The target was methionine--tRNA ligase from Candidatus Lokiarchaeota, possibly a single domain of it.

Target sequence: MNIIMSSFKDFKNLDIRLAKVLECKSNPDSKSLIELKTDIGDNQTRTIVAAIKEWYSAEDLIGEYVLVAFNLPLNSIKSEGTLLAIDAEHSAVLLKPDKKYYDKIKPGMKLA

Starting nanobody, numbered sequentially along the chain: EVQLVESGGGLVQAGGSLRLSCVASGITYEMGEMAWYRQPPGNERDWVATIAFRKTYYADSVKGRFTVSRDNAKNTLYLQMNSLEPEDTATYYCWDFLNKIWGQGTLVTVSS

Predicted starting complex, target first:
Amino acid sequence: MNIIMSSFKDFKNLDIRLAKVLECKSNPDSKSLIELKTDIGDNQTRTIVAAIKEWYSAEDLIGEYVLVAFNLPLNSIKSEGTLLAIDAEHSAVLLKPDKKYYDKIKPGMKLA
Amino acid sequence: EVQLVESGGGLVQAGGSLRLSCVASGITYEMGEMAWYRQPPGNERDWVATIAFRKTYYADSVKGRFTVSRDNAKNTLYLQMNSLEPEDTATYYCWDFLNKIWGQGTLVTVSS
């Protein structure tokens, strides 16, 4: 088994943060895309476009925390970051913080 | 900026096949959700097929005859059209849901 090693410094250079979903909208003709307006702390917002519509609704997302990478290459100028998800066969499954500890977290906190 | 250029249209007899291509330029990662639409002469633009996150979707009128696919290395979306019928005569357009842009179209004429 070949394991490609990385460093802890490389991991810390990724800009992955909690973002709180404020609004969701989607084009009804799109099969997969949801636009998320997200709170990233410090009175800043970012628009994130993600292919999760088949499995997630606005009711599932508004008010919830998601994990977003802000320094990965983007395939659209309409998206200001990359929503983190598990690449399950034929689907995407979101990564979220443990709800048990929501009183300990806030928008913009960085993954470590 | 993203630009879409369709090609591969032409005149074909009923029962024949064509493969349409849509080349995307200005994409920096992977193509997102893409679709084919068609506009029959004198009619509205109709949805044909969508490809999103490794899943494909088809209008009932083309199921089993048309296949949408893509080659990310070439930034190219394809529409393989088999068992063509005169009712398939239309200008075919590709659509990029992430960037909200149409191509200029390629004409397909299916004769009896």

All structures and effects on binding described here were estimates from a structure prediction model, and none was measured.

The first mutant combined T28Q in CDR1 with Y57K in CDR2 and ranked far worse than the starting baseline. T28 had hydrogen-bonded to the backbone of target L74, while Y57 had rested against target K31 and hydrogen-bonded to E54. The model could no longer place the nanobody reliably, and either replacement could have been responsible.

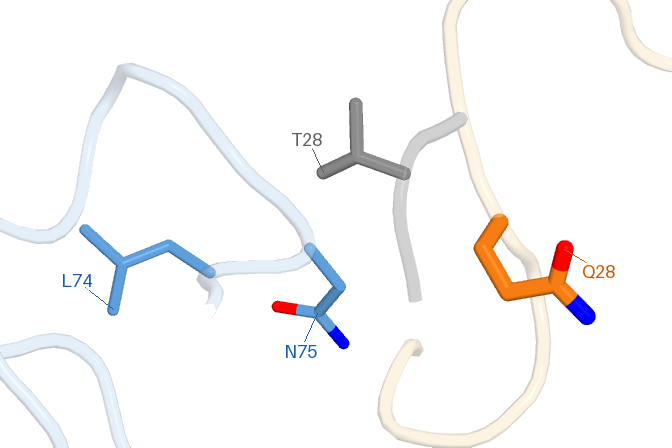
T28Q, overlaid on the earlier pose near target L74 and N75, with the old side chain gray, the new one orange and target residues blue. Throughout, dashed lines are the polar contacts of just the one model drawn; the description keeps to bonds found in a majority of the models.

With E30F and E33D, both in CDR1, predicted binding was sharply reduced, and the docking became uncertain. E30 had bonded to target N75 through its backbone. E33 had hydrogen-bonded to target S30 and S32 and the backbone of K31 and S32, a network the shorter aspartate may have struggled to reach.

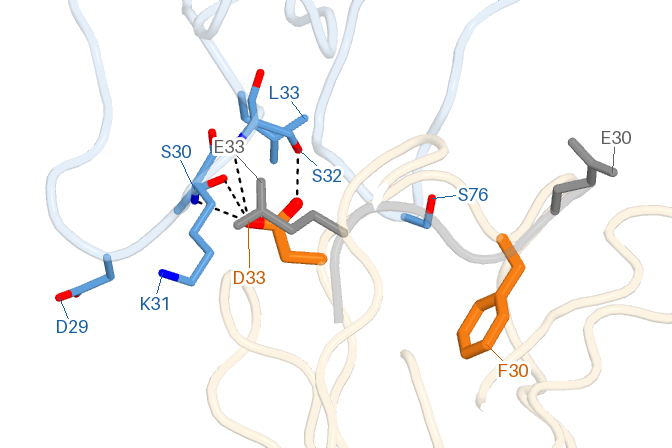
E33D and E30F, with target D29 to L33 and S76.

A52T in CDR2, together with L98A in CDR3, ranked better and became the baseline. A52 had only grazed target S32, whereas threonine packed against S32 and E54 and hydrogen-bonded to E54. L98 had lain against target L33, V49 and S76, while alanine touched I77 instead. The pose shifted: binder R54 gained a hydrogen bond to the target's A88 backbone, but binder T28 and E30 lost their hydrogen bonds and K55 its salt bridge to target E54. The gain could not be assigned to either replacement alone.

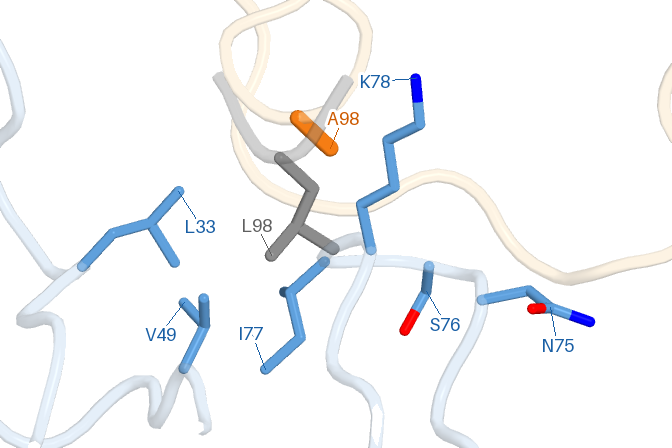
L98A, with target L33, V49 and N75 to K78.

The modelled interaction got stronger with R54K in CDR2, which was carried forward. Lysine kept arginine's salt bridge to target D87, its hydrogen bond to the A88 backbone and its packing on W55, and added packing against H90 and S91. The slimmer cation presumably fitted this site better. Elsewhere, binder A98 traded target I77 for packing and a backbone hydrogen bond with S76, and binder K100 came close to the like-charged target K78.

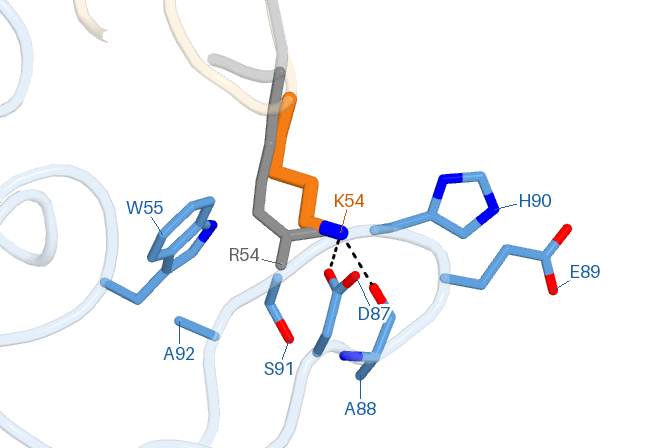
R54K, with target W55 and D87 to A92.

Y57S in CDR2 made the nanobody much less likely to bind, by the model, and left no dependable pose. Serine retained a hydroxyl but probably lacked the reach to bond with target E54, and had no ring to lay against K31.

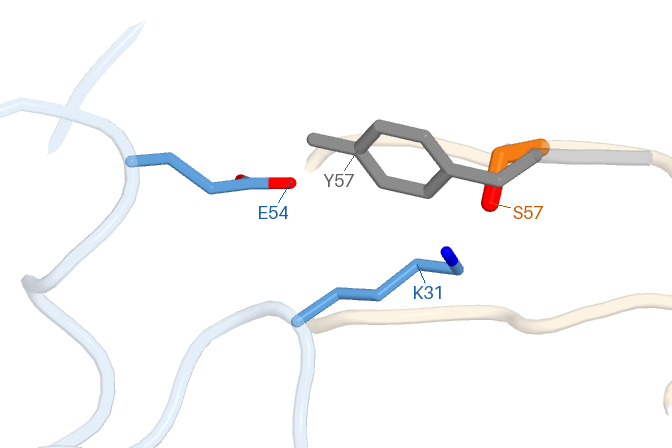
Y57S, with target K31 and E54.

Pairing E33N in CDR1 with K100W in CDR3 ranked far worse, with no convincing complex. Tryptophan removed the positive charge beside target K78 but added considerable bulk. Asparagine was shorter than glutamate and neutral, so plausibly a poorer partner for the target's S30 to S32 loop.

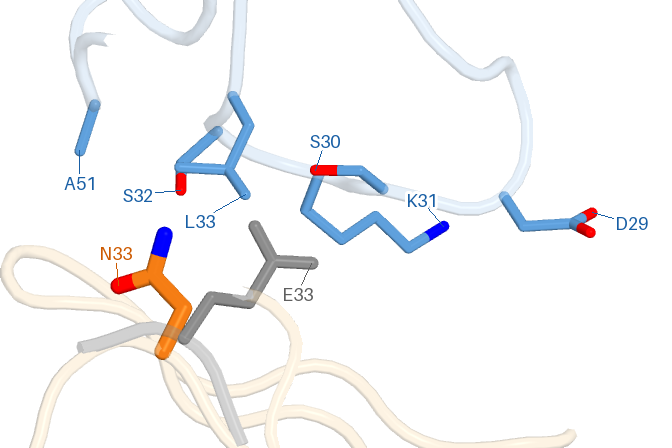
E33N, overlaid on the earlier pose, with target D29 to L33 and A51.

The CDR3 replacements F97K and K100D were expected to hurt badly. Like the phenylalanine, K97 packed against target D29 and S30, and it added a hydrogen bond to the D29 backbone. D100 made no lasting contact, whereas K100 had touched target K78. The new bond perhaps could not make up for the lost aromatic surface or the lost contact with K78.

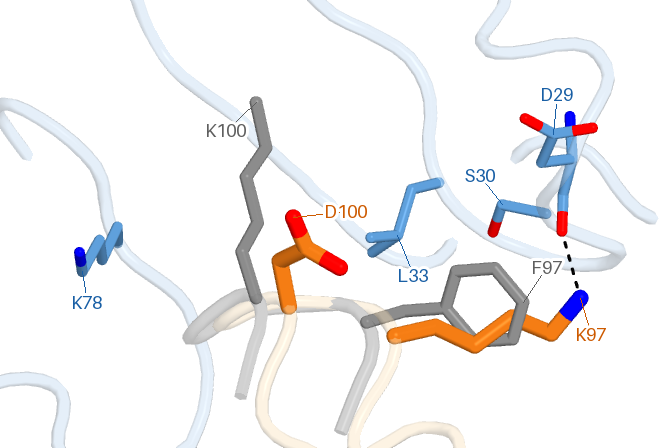
F97K and K100D, with target D29, S30, L33 and K78.

Predicted binding fell steeply when K54Y in CDR2 was combined with F97K in CDR3, and the model settled on no clear arrangement. Tyrosine could not reproduce the salt bridge to target D87, and the ring against target D29 and S30 was gone as well.

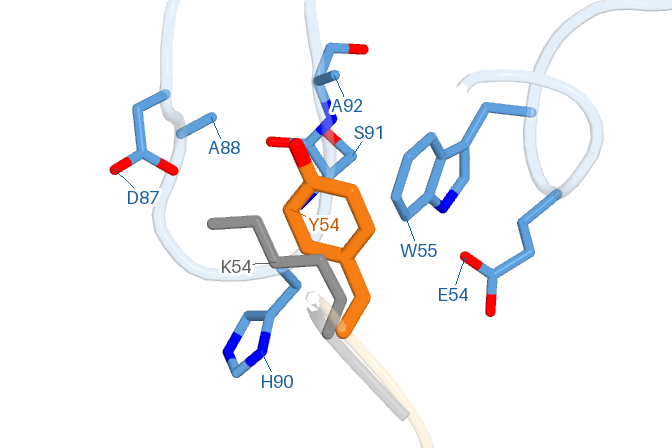
K54Y, overlaid on the earlier pose, with target W55, D87, H90 and S91.

F53G in CDR2 ranked far worse. The phenylalanine had packed against target A51, and glycine held no contact. Binder K55 regained its salt bridge and N99 bonded to the target's I77 backbone, but binder T52 lost target E54 and framework W47 lost target K31. The ring may therefore have helped to seat its neighbours, or glycine may have loosened the loop.

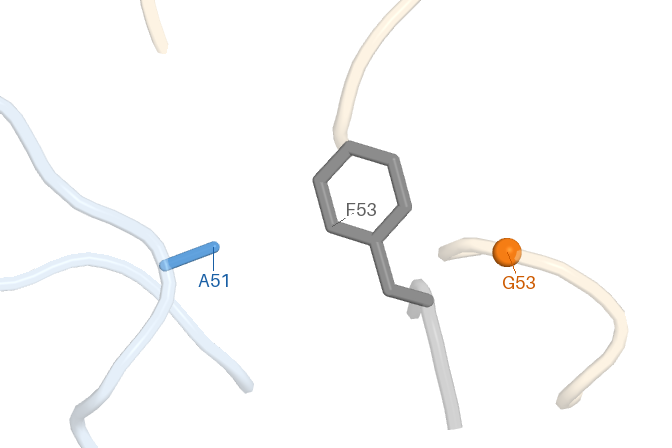
F53G, with target A51.

The modelled interaction got much weaker with T52G and Y57D in CDR2, and no pose could be trusted. Both original side chains had hydrogen-bonded to target E54. Glycine offered it no side chain, and aspartate brought a like charge.

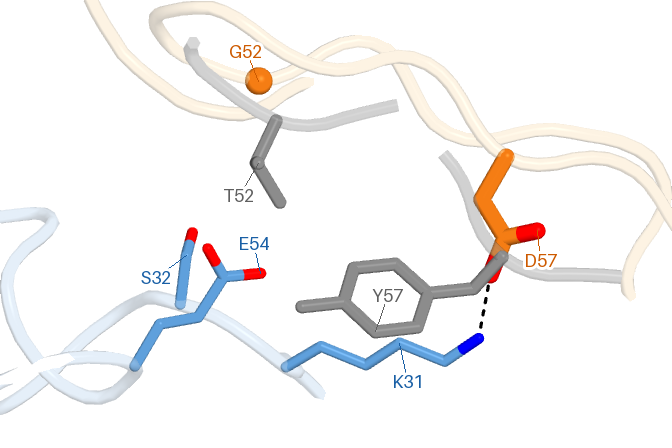
T52G and Y57D, with target K31, S32 and E54.

A mutant carrying F97N and N99R in CDR3 was far less likely to bind, by the model. N97 hydrogen-bonded to target S30 but no longer covered D29, while R99 kept the asparagine's bond to the target's N75 backbone. Binder A98 also lost its hold on target S76. Again, a polar bond in place of the ring accompanied a poorer result, though the arginine may have contributed.

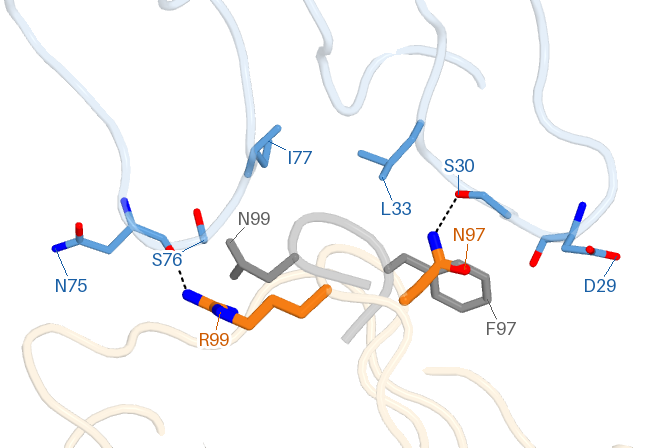
F97N and N99R, with target D29, S30 and N75 to I77.

Y57G in CDR2 greatly reduced predicted binding and left the placement unresolved. As with serine, this replacement alone was enough, suggesting that tyrosine's span from target K31 to E54 anchored the complex.

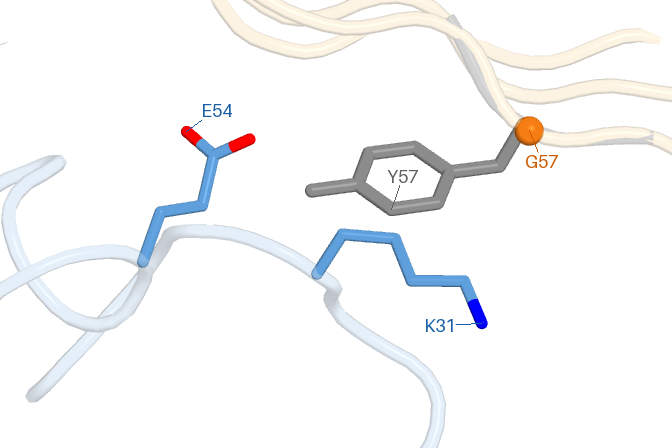
Y57G, overlaid on the earlier pose, with target K31 and E54.

After N99G in CDR3, predicted binding was essentially unchanged, and the baseline was kept. Glycine gave up the hydrogen bond to the target's N75 backbone and merely brushed I77, so that bond apparently counted for little.

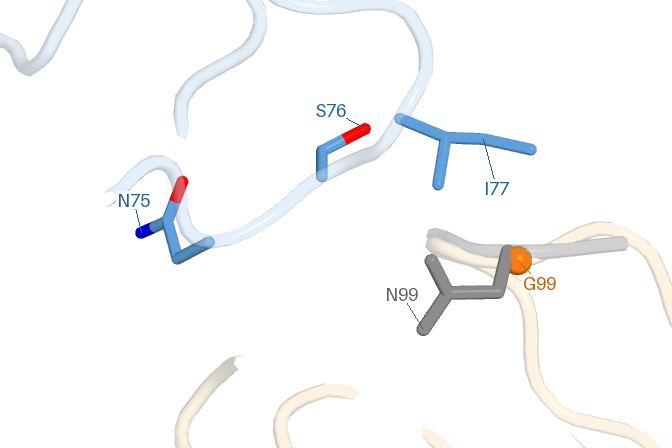
N99G, with target N75, S76 and I77.

E33P in CDR1 with T50R in CDR2 ranked far worse and yielded no credible pose. Proline lacked the carboxylate that had engaged target S30 to S32. Arginine put a large cation where threonine had touched target K31, so both replacements could have disturbed the same loop.

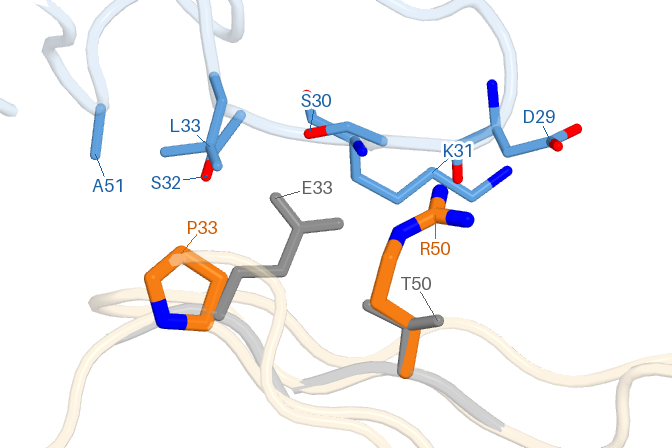
E33P and T50R, overlaid on the earlier pose, with target D29 to L33 and A51.

E30I in CDR1 and K100E in CDR3 improved predicted binding and formed the new baseline. I30 only skimmed target N75, to which E30 had made a backbone hydrogen bond. E100 packed against target I77 and turned the like-charge encounter with K78 into a salt bridge, which the shorter aspartate had not made in its own mutant. That charge reversal was the likelier source of the gain, although it was not tested alone.

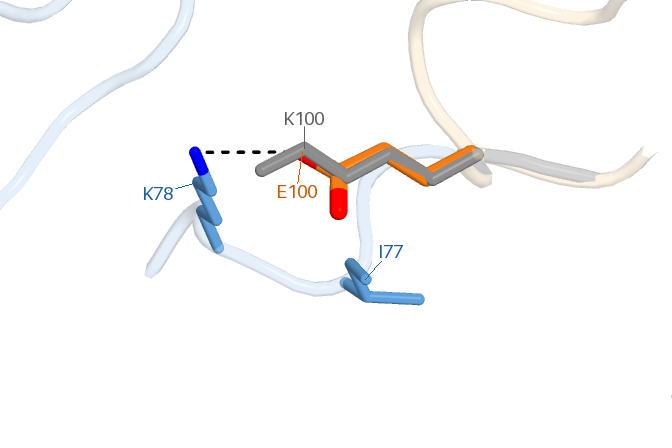
K100E, with target I77 and K78.

Combining K54R with Y57D in CDR2 was expected to hurt severely, and the docking became unreliable. Arginine at 54 had paired with target D87 in earlier designs, so suspicion fell mainly on losing the tyrosine against target K31 and E54.

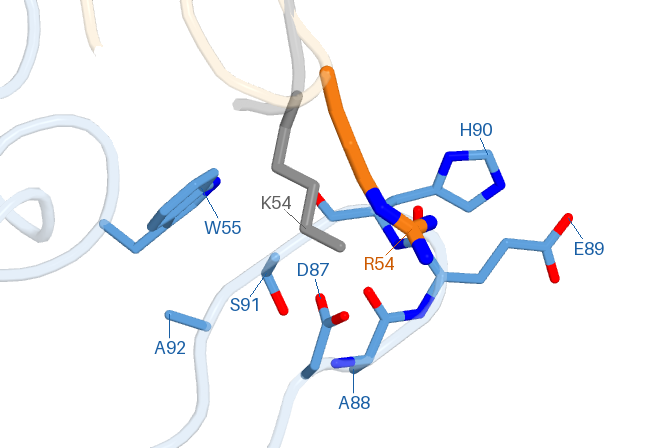
K54R, overlaid on the earlier pose, with target W55 and D87 to A92.

With F53P and Y57A in CDR2, the modelled interaction got far weaker. Proline still touched target A51 and also reached W55, but A57 hardly met target K31 and lost E54. The pose moved, pulling binder W47 and T50 off target K31 and breaking the salt bridge from binder K54 to target D87. New contacts between that lysine and target E54 evidently did not compensate.

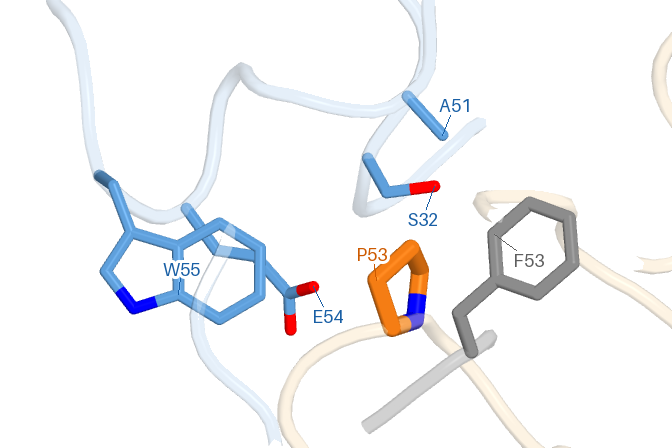
F53P, with target S32, A51, E54 and W55.

I27Q in CDR1 ranked about level with the baseline and was not kept. Neither side chain made a persistent contact with the target, consistent with a position outside the interface.

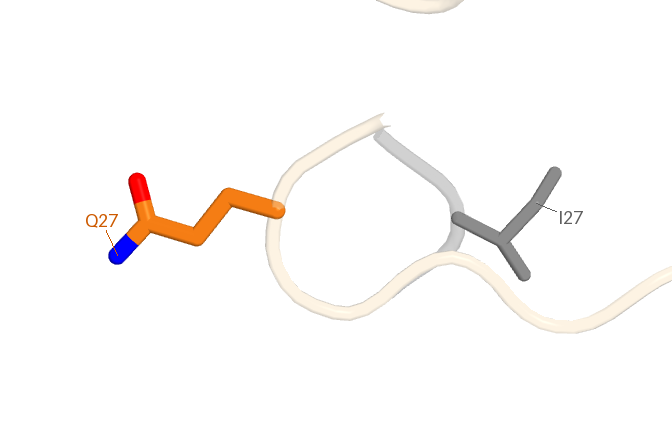
I27Q, with the old binder overlaid on the new pose and no target residue near enough to draw.

Y57K in CDR2 plus F97G in CDR3 ranked far worse, without a well-defined complex. Both rings flanking the target's D29 to K31 stretch were removed. Lysine might in principle have paired with target E54, but it also brought a positive charge toward K31.

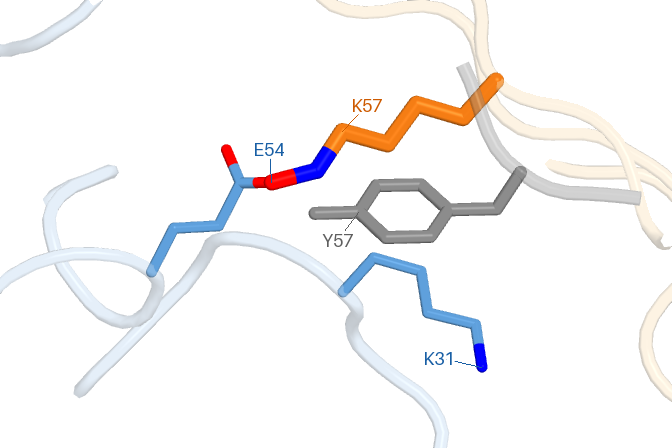
Y57K, with target K31 and E54.

The best design carried E30I, A52T, R54K, L98A and K100E. It ranked far better than the start, and its interface was predicted with confidence.

Final sequence: EVQLVESGGGLVQAGGSLRLSCVASGITYIMGEMAWYRQPPGNERDWVATITFKKTYYADSVKGRFTVSRDNAKNTLYLQMNSLEPEDTATYYCWDFANEIWGQGTLVTVSS

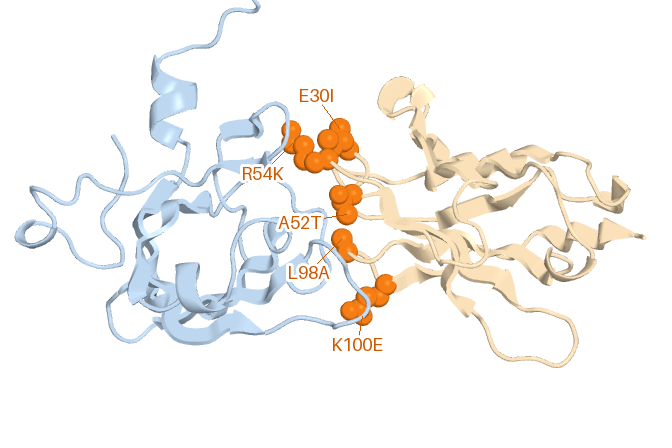
The final complex, with the target pale blue, the binder pale orange and side chains that differ from the start as orange spheres.

Overall, the predictions favored a binder that enclosed the target's D29 to S32 loop and the nearby E54. The clearest preferences were for tyrosine at binder 57, spanning target K31 and E54, and phenylalanine at 53, against target A51. Binder E33 supplied hydrogen bonds to the loop, F97 covered target D29 and S30, and W47 and T50 lay against target K31. Every mutant altering E33 or F97 fared much worse, though each carried a second replacement.

Around that core, the model favored lysine over arginine at binder 54, facing target D87. As parts of paired replacements, it also favored threonine at 52 for target E54, a small alanine at 98 beside target S76 and I77, and glutamate at 100 opposite target K78. Binder T28 and Y29 touched target L74 and N75 at the edge, while positions 27, 30 and 99 each tolerated a replacement. The predictions argued against trading the interface's aromatic rings for small or polar side chains, shortening or neutralizing E33, and placing positive charge beside target K31 or K78.